Side-chain swaps in a nanobody against GSK3-beta interaction protein

The target was GSK3-beta interaction protein from Mirini, or possibly one domain of it: MDSPDLLWEEEARAVILDVQAHVKEIGISPILHSTNSRVYLNLTTLECQPFTVELSSAGFRTVAKKYNSIDDEAGTYFDTPYALLTVLSPAFPGSFADLLRRKLEGINNDHGSCSGE

The starting binder was a 124-residue nanobody: DVQLVESGGGLVHPGGSLRLSCAASGRTSYLAGMGWFRQAPGKDREFVAAILLNGGNTYYADSVQGRFTISRDNDKNSVYLQMNSLKPEDTAVYYCAARYLYSLNFREETFDYWGRGTQVTVSS

Folding the sequences together gives this model.
Amino acid sequence: MDSPDLLWEEEARAVILDVQAHVKEIGISPILHSTNSRVYLNLTTLECQPFTVELSSAGFRTVAKKYNSIDDEAGTYFDTPYALLTVLSPAFPGSFADLLRRKLEGINNDHGSCSGE
Amino acid sequence: DVQLVESGGGLVHPGGSLRLSCAASGRTSYLAGMGWFRQAPGKDREFVAAILLNGGNTYYADSVQGRFTISRDNDKNSVYLQMNSLKPEDTAVYYCAARYLYSLNFREETFDYWGRGTQVTVSS
Repeated sequence: MDSPDLLWEEEARAVILDVQAHVKEIGISPILHSTNSRVYLNLTTLECQPFTVELSSAGFRTVAKKYNSIDDEAGTYFDTPYALLTVLSPAFPGSFADLLRRKLEGINNDHGSCSGE
Repeated sequence: DVQLVESGGGLVHPGGSLRLSCAASGRTSYLAGMGWFRQAPGKDREFVAAILLNGGNTYYADSVQGRFTISRDNDKNSVYLQMNSLKPEDTAVYYCAARYLYSLNFREETFDYWGRGTQVTVSS
């Protein structure tokens, strides 16, 4: 029988696959280990802003404005990763809409990355 | 937690070839990228090559482009570095690295797990 926290890690992987083209970076935190009630994601928006995001039955919320961290300024909960990213990333809604349009037309795309320079 | 074990290093003459292997074990199902870095004596560790495990795209440092090829074995959680046309300046300890982060930024700070390294020496 698999560990109880595999549910949240599998949910996190699905989220990553859904939105990875619309963020600069995203991945499960190697430091903030998942539990049977939550998982933590590191993500950097298209505007190059980093966050730690908690995913649980309560939804998605930021828990820090840097990777692998939980601080006192936890954000509000959102029901979907799209709702969270719409607030965090002004460029996200347009990127997501453009990808959906391109998939209906059968056209692939390329996205840039944040340089640490 | 992920453990990485490199193999395949050794001594070769200039123009020769070597194939490095890196086997990953542990919590490998969440890995999003693996790659190779190297460190020559007295120099900083530098990026060599990476492969994104979601999709298989590969990336190379300019100094090795066209001579080195990174690849993976889908069934074994292993990556390989085929090094052809080796030069003395390729002499270094080669490190396998892995991360959960999906990113096109290949700075060493973005990699979470590191092997102990394997020596490659290119000498006449």

The site combined a target helix bearing E9, R13, I16 and L17, a strand from K24 to I28, and loop residues including Q20 and P30. Numbering is sequential along each chain and follows no antibody scheme. All structures and outcomes here were computed, and none was measured.

In the binder's CDR1, R27 formed a salt bridge with target E9, while Y30 lay against the helix and target I28. In CDR2, N54 hydrogen-bonded to target Q20. CDR3 residues Y100 to S103 ran along the target strand, and binder D112 rested on target P30. Each variant was made from the best design so far, called the parent, and compared with it. Swaps always name binder residues.

The first variant combined Y30Q with Y113M, and predicted affinity decreased sharply. Y30 had touched target L6, E9, R13 and I28 and hydrogen-bonded to E9, whereas Y113 only grazed target P30. The variant could not be placed reliably on the target, so its new contacts were unknown.

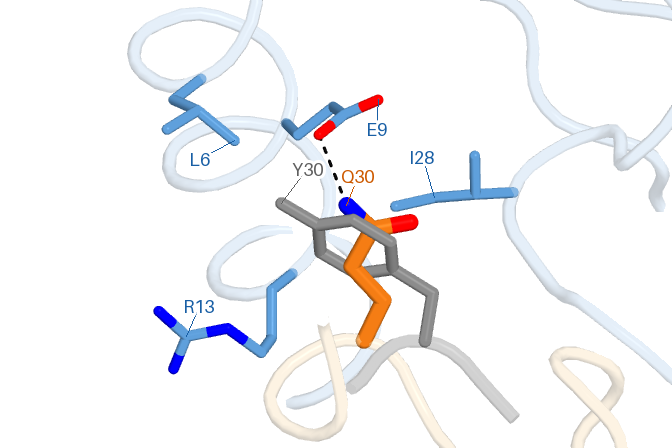
Y30Q beside target L6, E9, R13 and I28, with the old side chain gray, the new one orange and target residues blue. These views use one predicted model apiece and draw its polar contacts as dashes; some don't hold up in repeat predictions, and the text doesn't count them.

With S29K and R107Q, predicted affinity increased, and this variant became the parent. Binder S29 had only brushed target R13, but the longer, positively charged lysine formed a salt bridge with target E10. Position 107 made no lasting contact before or after. The charge pair was the likelier explanation, though neither swap was tested alone.

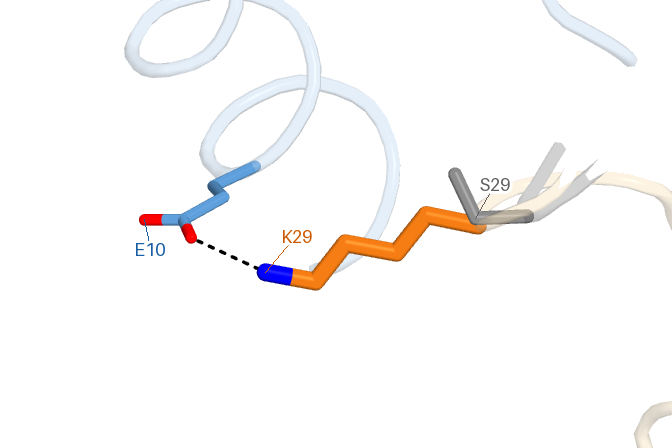
S29K with target E10.

Y30I and L101F together gave much lower predicted affinity. Isoleucine kept target E9 and I28 and reached P30, but lost E10 and R13. L101 had lain against target E25, I26 and Y67, while the bulkier phenylalanine retained only E25. The K29 salt bridge also disappeared, and new contacts elsewhere, including binder R27 with target H33, suggested a shifted fit.

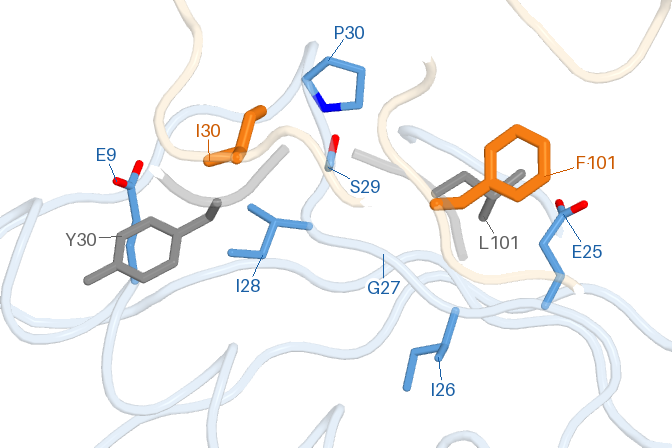
Y30I and L101F with target E9 and the stretch from E25 to P30.

When Y30I was paired with D112S, the modelled interface deteriorated badly. I30 touched only target I28 and P30, S112 lost hold of P30, and the K29 salt bridge broke. Both I30 variants had drawn this side chain away from target R13, hinting that a branched hydrocarbon suited this charged helix poorly, although each carried a second swap.

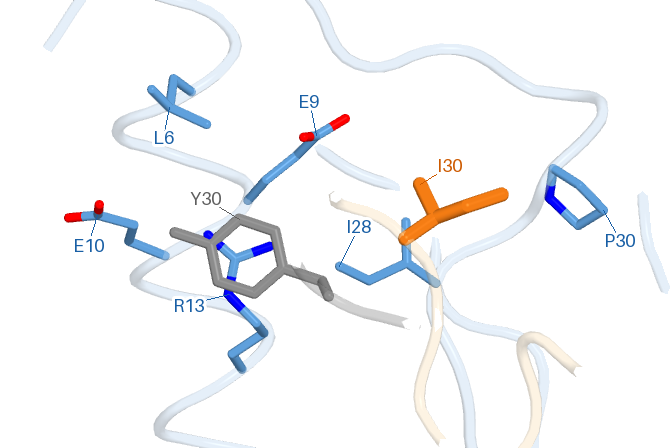
Y30I among target L6, E9, E10, R13, I28 and P30.

R27L with Y30F left predicted affinity about the same, and the parent was kept. Leucine gave up the salt bridge to target E9. Phenylalanine still covered target E9, R13 and I28 but lacked the hydroxyl to bond with E10. Binder K29 switched from target E10 to E9, perhaps compensating for the missing arginine.

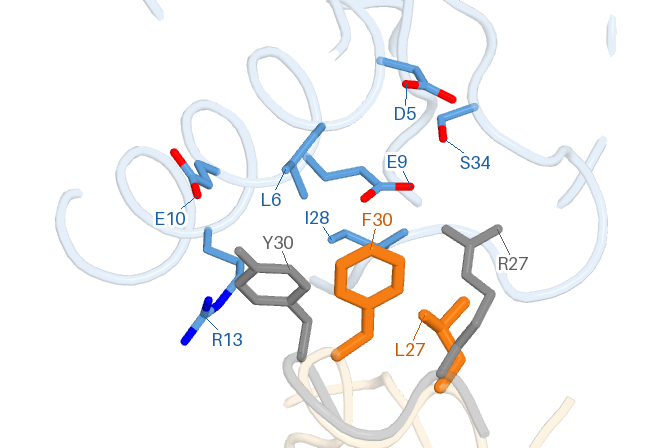
R27L and Y30F near target E9, E10, R13 and I28.

The variant carrying Y100I and L104I had far lower predicted affinity and no dependable bound model. The Y100 ring had rested on target I28 and P30, while L104 only skimmed target D110, H111 and S113. Aromatic rings fit well against proline, so losing the ring was a plausible cause.

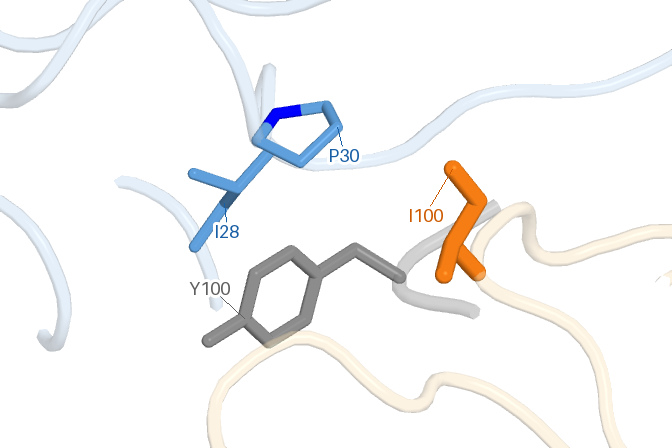
Y100I with target I28 and P30.

After R27N and D112W, predicted affinity decreased steeply, and the binding arrangement became uncertain. Asparagine removed the charge that paired with target E9, and tryptophan put a large ring where aspartate had met target P30. Since losing R27 had been tolerated in another variant, suspicion fell more on the tryptophan.

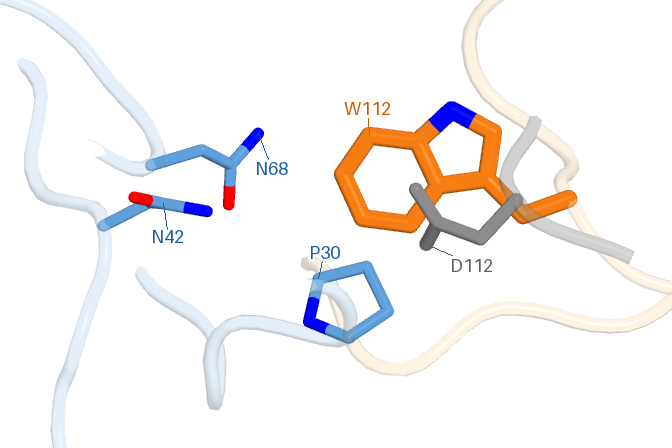
D112W near target P30, N42 and N68.

Y102F with D112E made predicted affinity much lower, leaving no trustworthy complex. Y102 had leaned on target Q20 and made a backbone-to-backbone hydrogen bond with target I26, while D112 touched target P30. The swaps merely removed a hydroxyl and added a methylene, and the old contacts did not explain so large a loss.

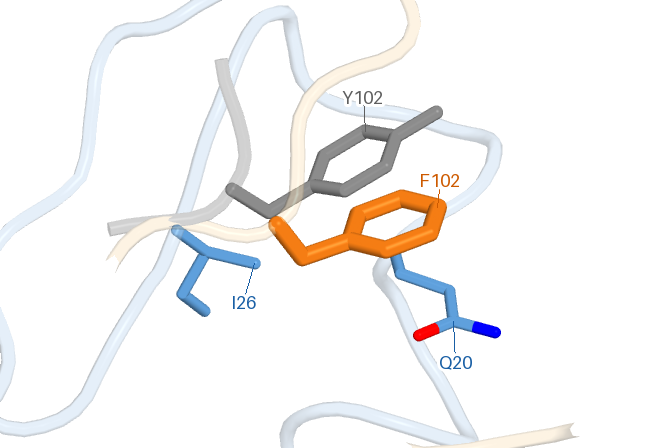
Y102F with target Q20 and I26.

With Y30S and N54E, the modelled interface improved, and both were carried forward. Serine replaced the tyrosine's broad contact with a hydrogen bond to target R13. E54 exchanged the hydrogen bond to target Q20 for contact with L17, and binder K29 lost its bridge to target E10. A small polar group may have suited the arginine, but the credit could not be divided between the swaps.

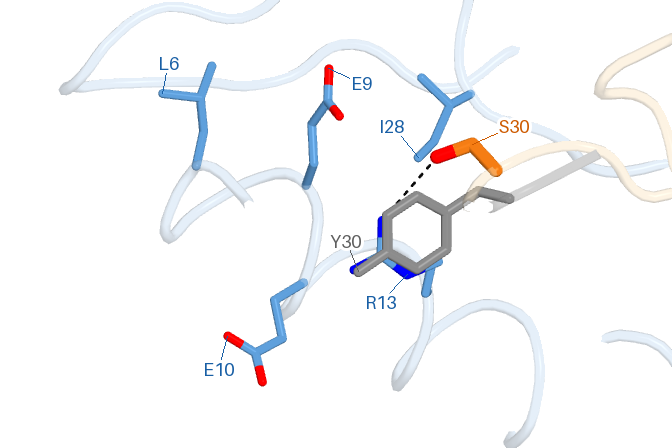
Y30S among target L6, E9, E10, R13 and I28.

S30H and Q107S lowered predicted affinity. Histidine lay against target E9, R13 and I28 but lost the serine's hydrogen bond, and position 107 stayed out of contact. Salt bridges appeared from binder K29 to target E10 and from binder E54 to target R13. Added contacts thus did not guarantee a gain, and the lost bond to R13 may have mattered more.

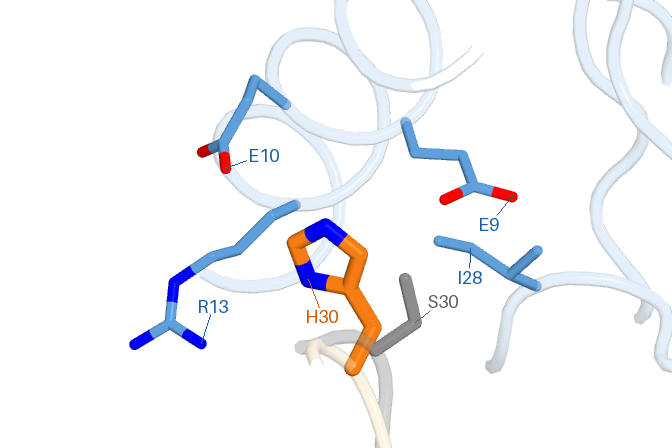
S30H beside target E9, E10, R13 and I28.

For A32L with E54N, predicted affinity was higher, making this variant the parent. Alanine had made no stable contact, whereas leucine reached target I16, a natural hydrophobic partner. The restored N54 left target L17 and regained its hydrogen bond to Q20. Either change, or both, could have produced the gain.

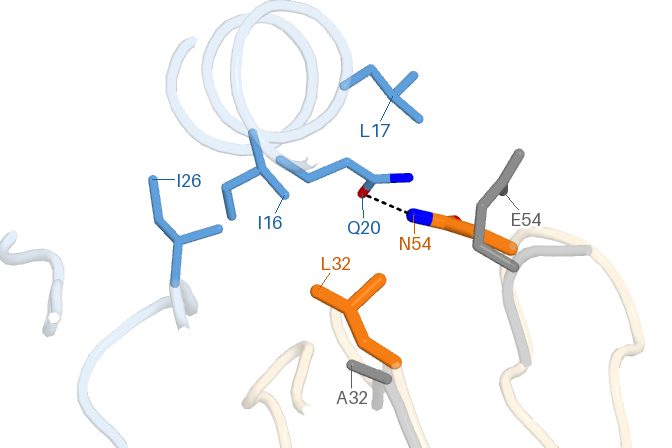
A32L and E54N with target I16, L17, Q20 and I26.

L101W and Y102F caused a large decrease in predicted affinity, with no reliable placement of the binder. L101 had fitted against target E25 and I26, and Y102 against target Q20 and I26. Each variant with a ring at 101 or phenylalanine at 102 had fared badly, so crowding at the strand and loss of the hydroxyl both remained possible causes.

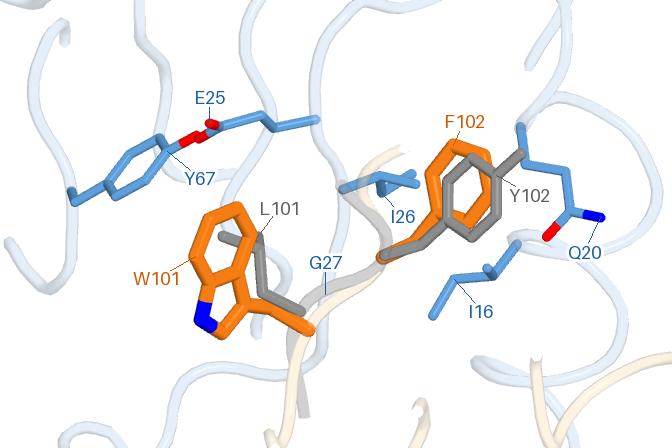
L101W and Y102F near target I16, Q20, E25, I26 and Y67.

Combining K29Y with Y100S made the modelled interface deteriorate severely. Y29 spread over target L6, E9 and E10 and bonded through its backbone to R13, while binder S30 lost its bond to that arginine. S100 hydrogen-bonded to the backbone of target I28 but no longer covered I28 and P30. The new polar bonds apparently could not replace what was lost.

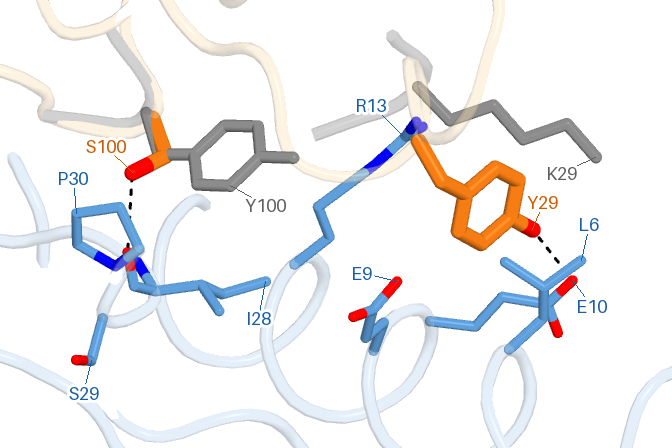
K29Y and Y100S with target L6, E9, E10, R13, I28 and P30.

Predicted affinity was lower with L32A and G55R. Arginine made a salt bridge to target D110 where glycine had no lasting contact, and binder L101 regained target Y67, but alanine no longer reached target I16. This supported a useful role for L32, although replacing a flexible glycine might have carried its own cost.

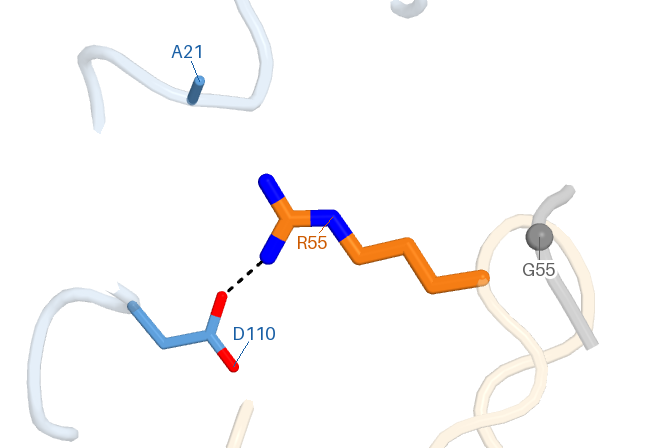
G55R near target A21 and D110.

Pairing L32I with D112Q decreased predicted affinity greatly. Binder L32 had lain against target I16, and binder D112 against target P30, but the variant's model was too uncertain to show what replaced those contacts. Isoleucine branches closer to the backbone than leucine and may have fitted less well. The longer, uncharged glutamine was also suspect, since every variant that replaced D112 had suffered a large predicted loss.

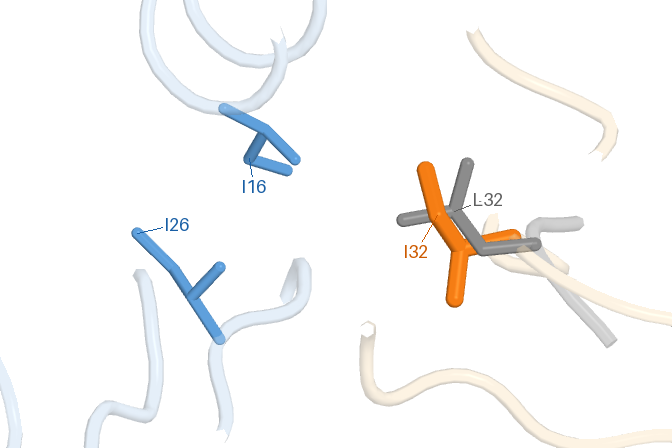
L32I with target I16 and I26.

S103G and Y113N decreased predicted affinity. Serine had nestled against target E25 and hydrogen-bonded to it, whereas glycine scarcely met K24 and E25. N113 lost the tyrosine's faint contact with target P30, and binder Y100 slipped off target I28. Removing a hydroxyl well suited to the glutamate probably contributed.

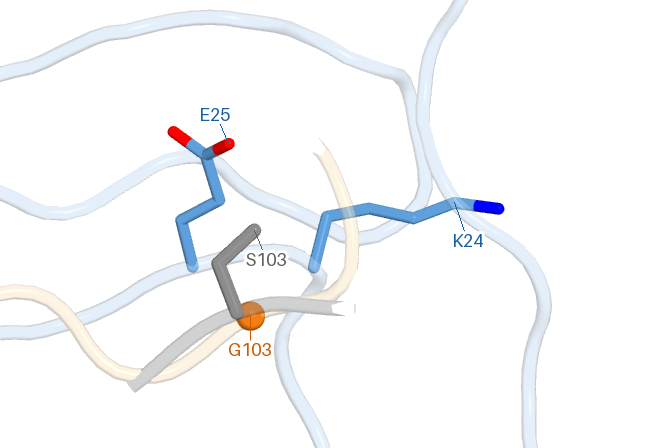
S103G with target K24 and E25.

With K29S and Y100H, predicted affinity was far lower. The smaller, more polar histidine kept target P30 but lost I28. Binder S29 bonded through its backbone to target R13, and binder S30 lost its own bond there. As in the K29Y and Y100S variant, the helix and strand contacts changed together, so neither could take all the blame.

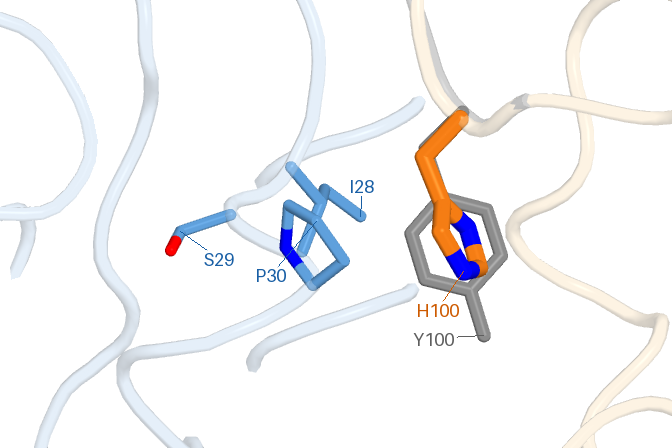
Y100H beside target I28, S29 and P30.

The best design overall came from the A32L and E54N variant. It differed from the start by S29K, Y30S, A32L and R107Q, had much higher predicted affinity, and gave a confidently modelled interface. Its sequence was: DVQLVESGGGLVHPGGSLRLSCAASGRTKSLLGMGWFRQAPGKDREFVAAILLNGGNTYYADSVQGRFTISRDNDKNSVYLQMNSLKPEDTAVYYCAARYLYSLNFQEETFDYWGRGTQVTVSS

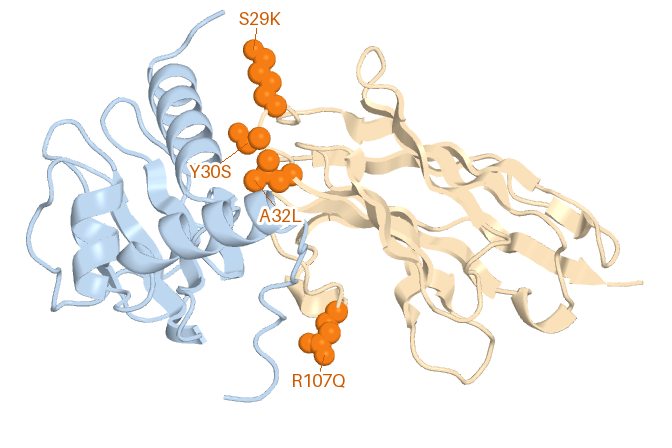
The whole final complex, with the target pale blue, the binder pale orange and side chains that differ from the start as orange spheres.

The predictions favored a CDR3 fitted closely to the target strand. That meant aromatic Y100 over target I28 and P30, aliphatic L101 against target E25 and I26, Y102 paired with the backbone of target I26, the S103 hydroxyl at target E25, and compact D112 beside target P30. Around the helix, they favored small, polar S30 at target R13, hydrophobic L32 at target I16, and the N54 amide at target Q20. Binder R27 paired with target E9 but appeared replaceable, and K29 ended without its salt bridge.

Because swaps came in pairs, the things to avoid remained inferences. Large predicted losses accompanied replacing Y100, Y102 or D112, placing a ring at binder position 101, glutamine at 30, or isoleucine at 30 or 32. Variants that gained salt bridges while giving up the hydrogen bond to target R13 or the hydrophobic contact with target I16 also had lower predicted affinity.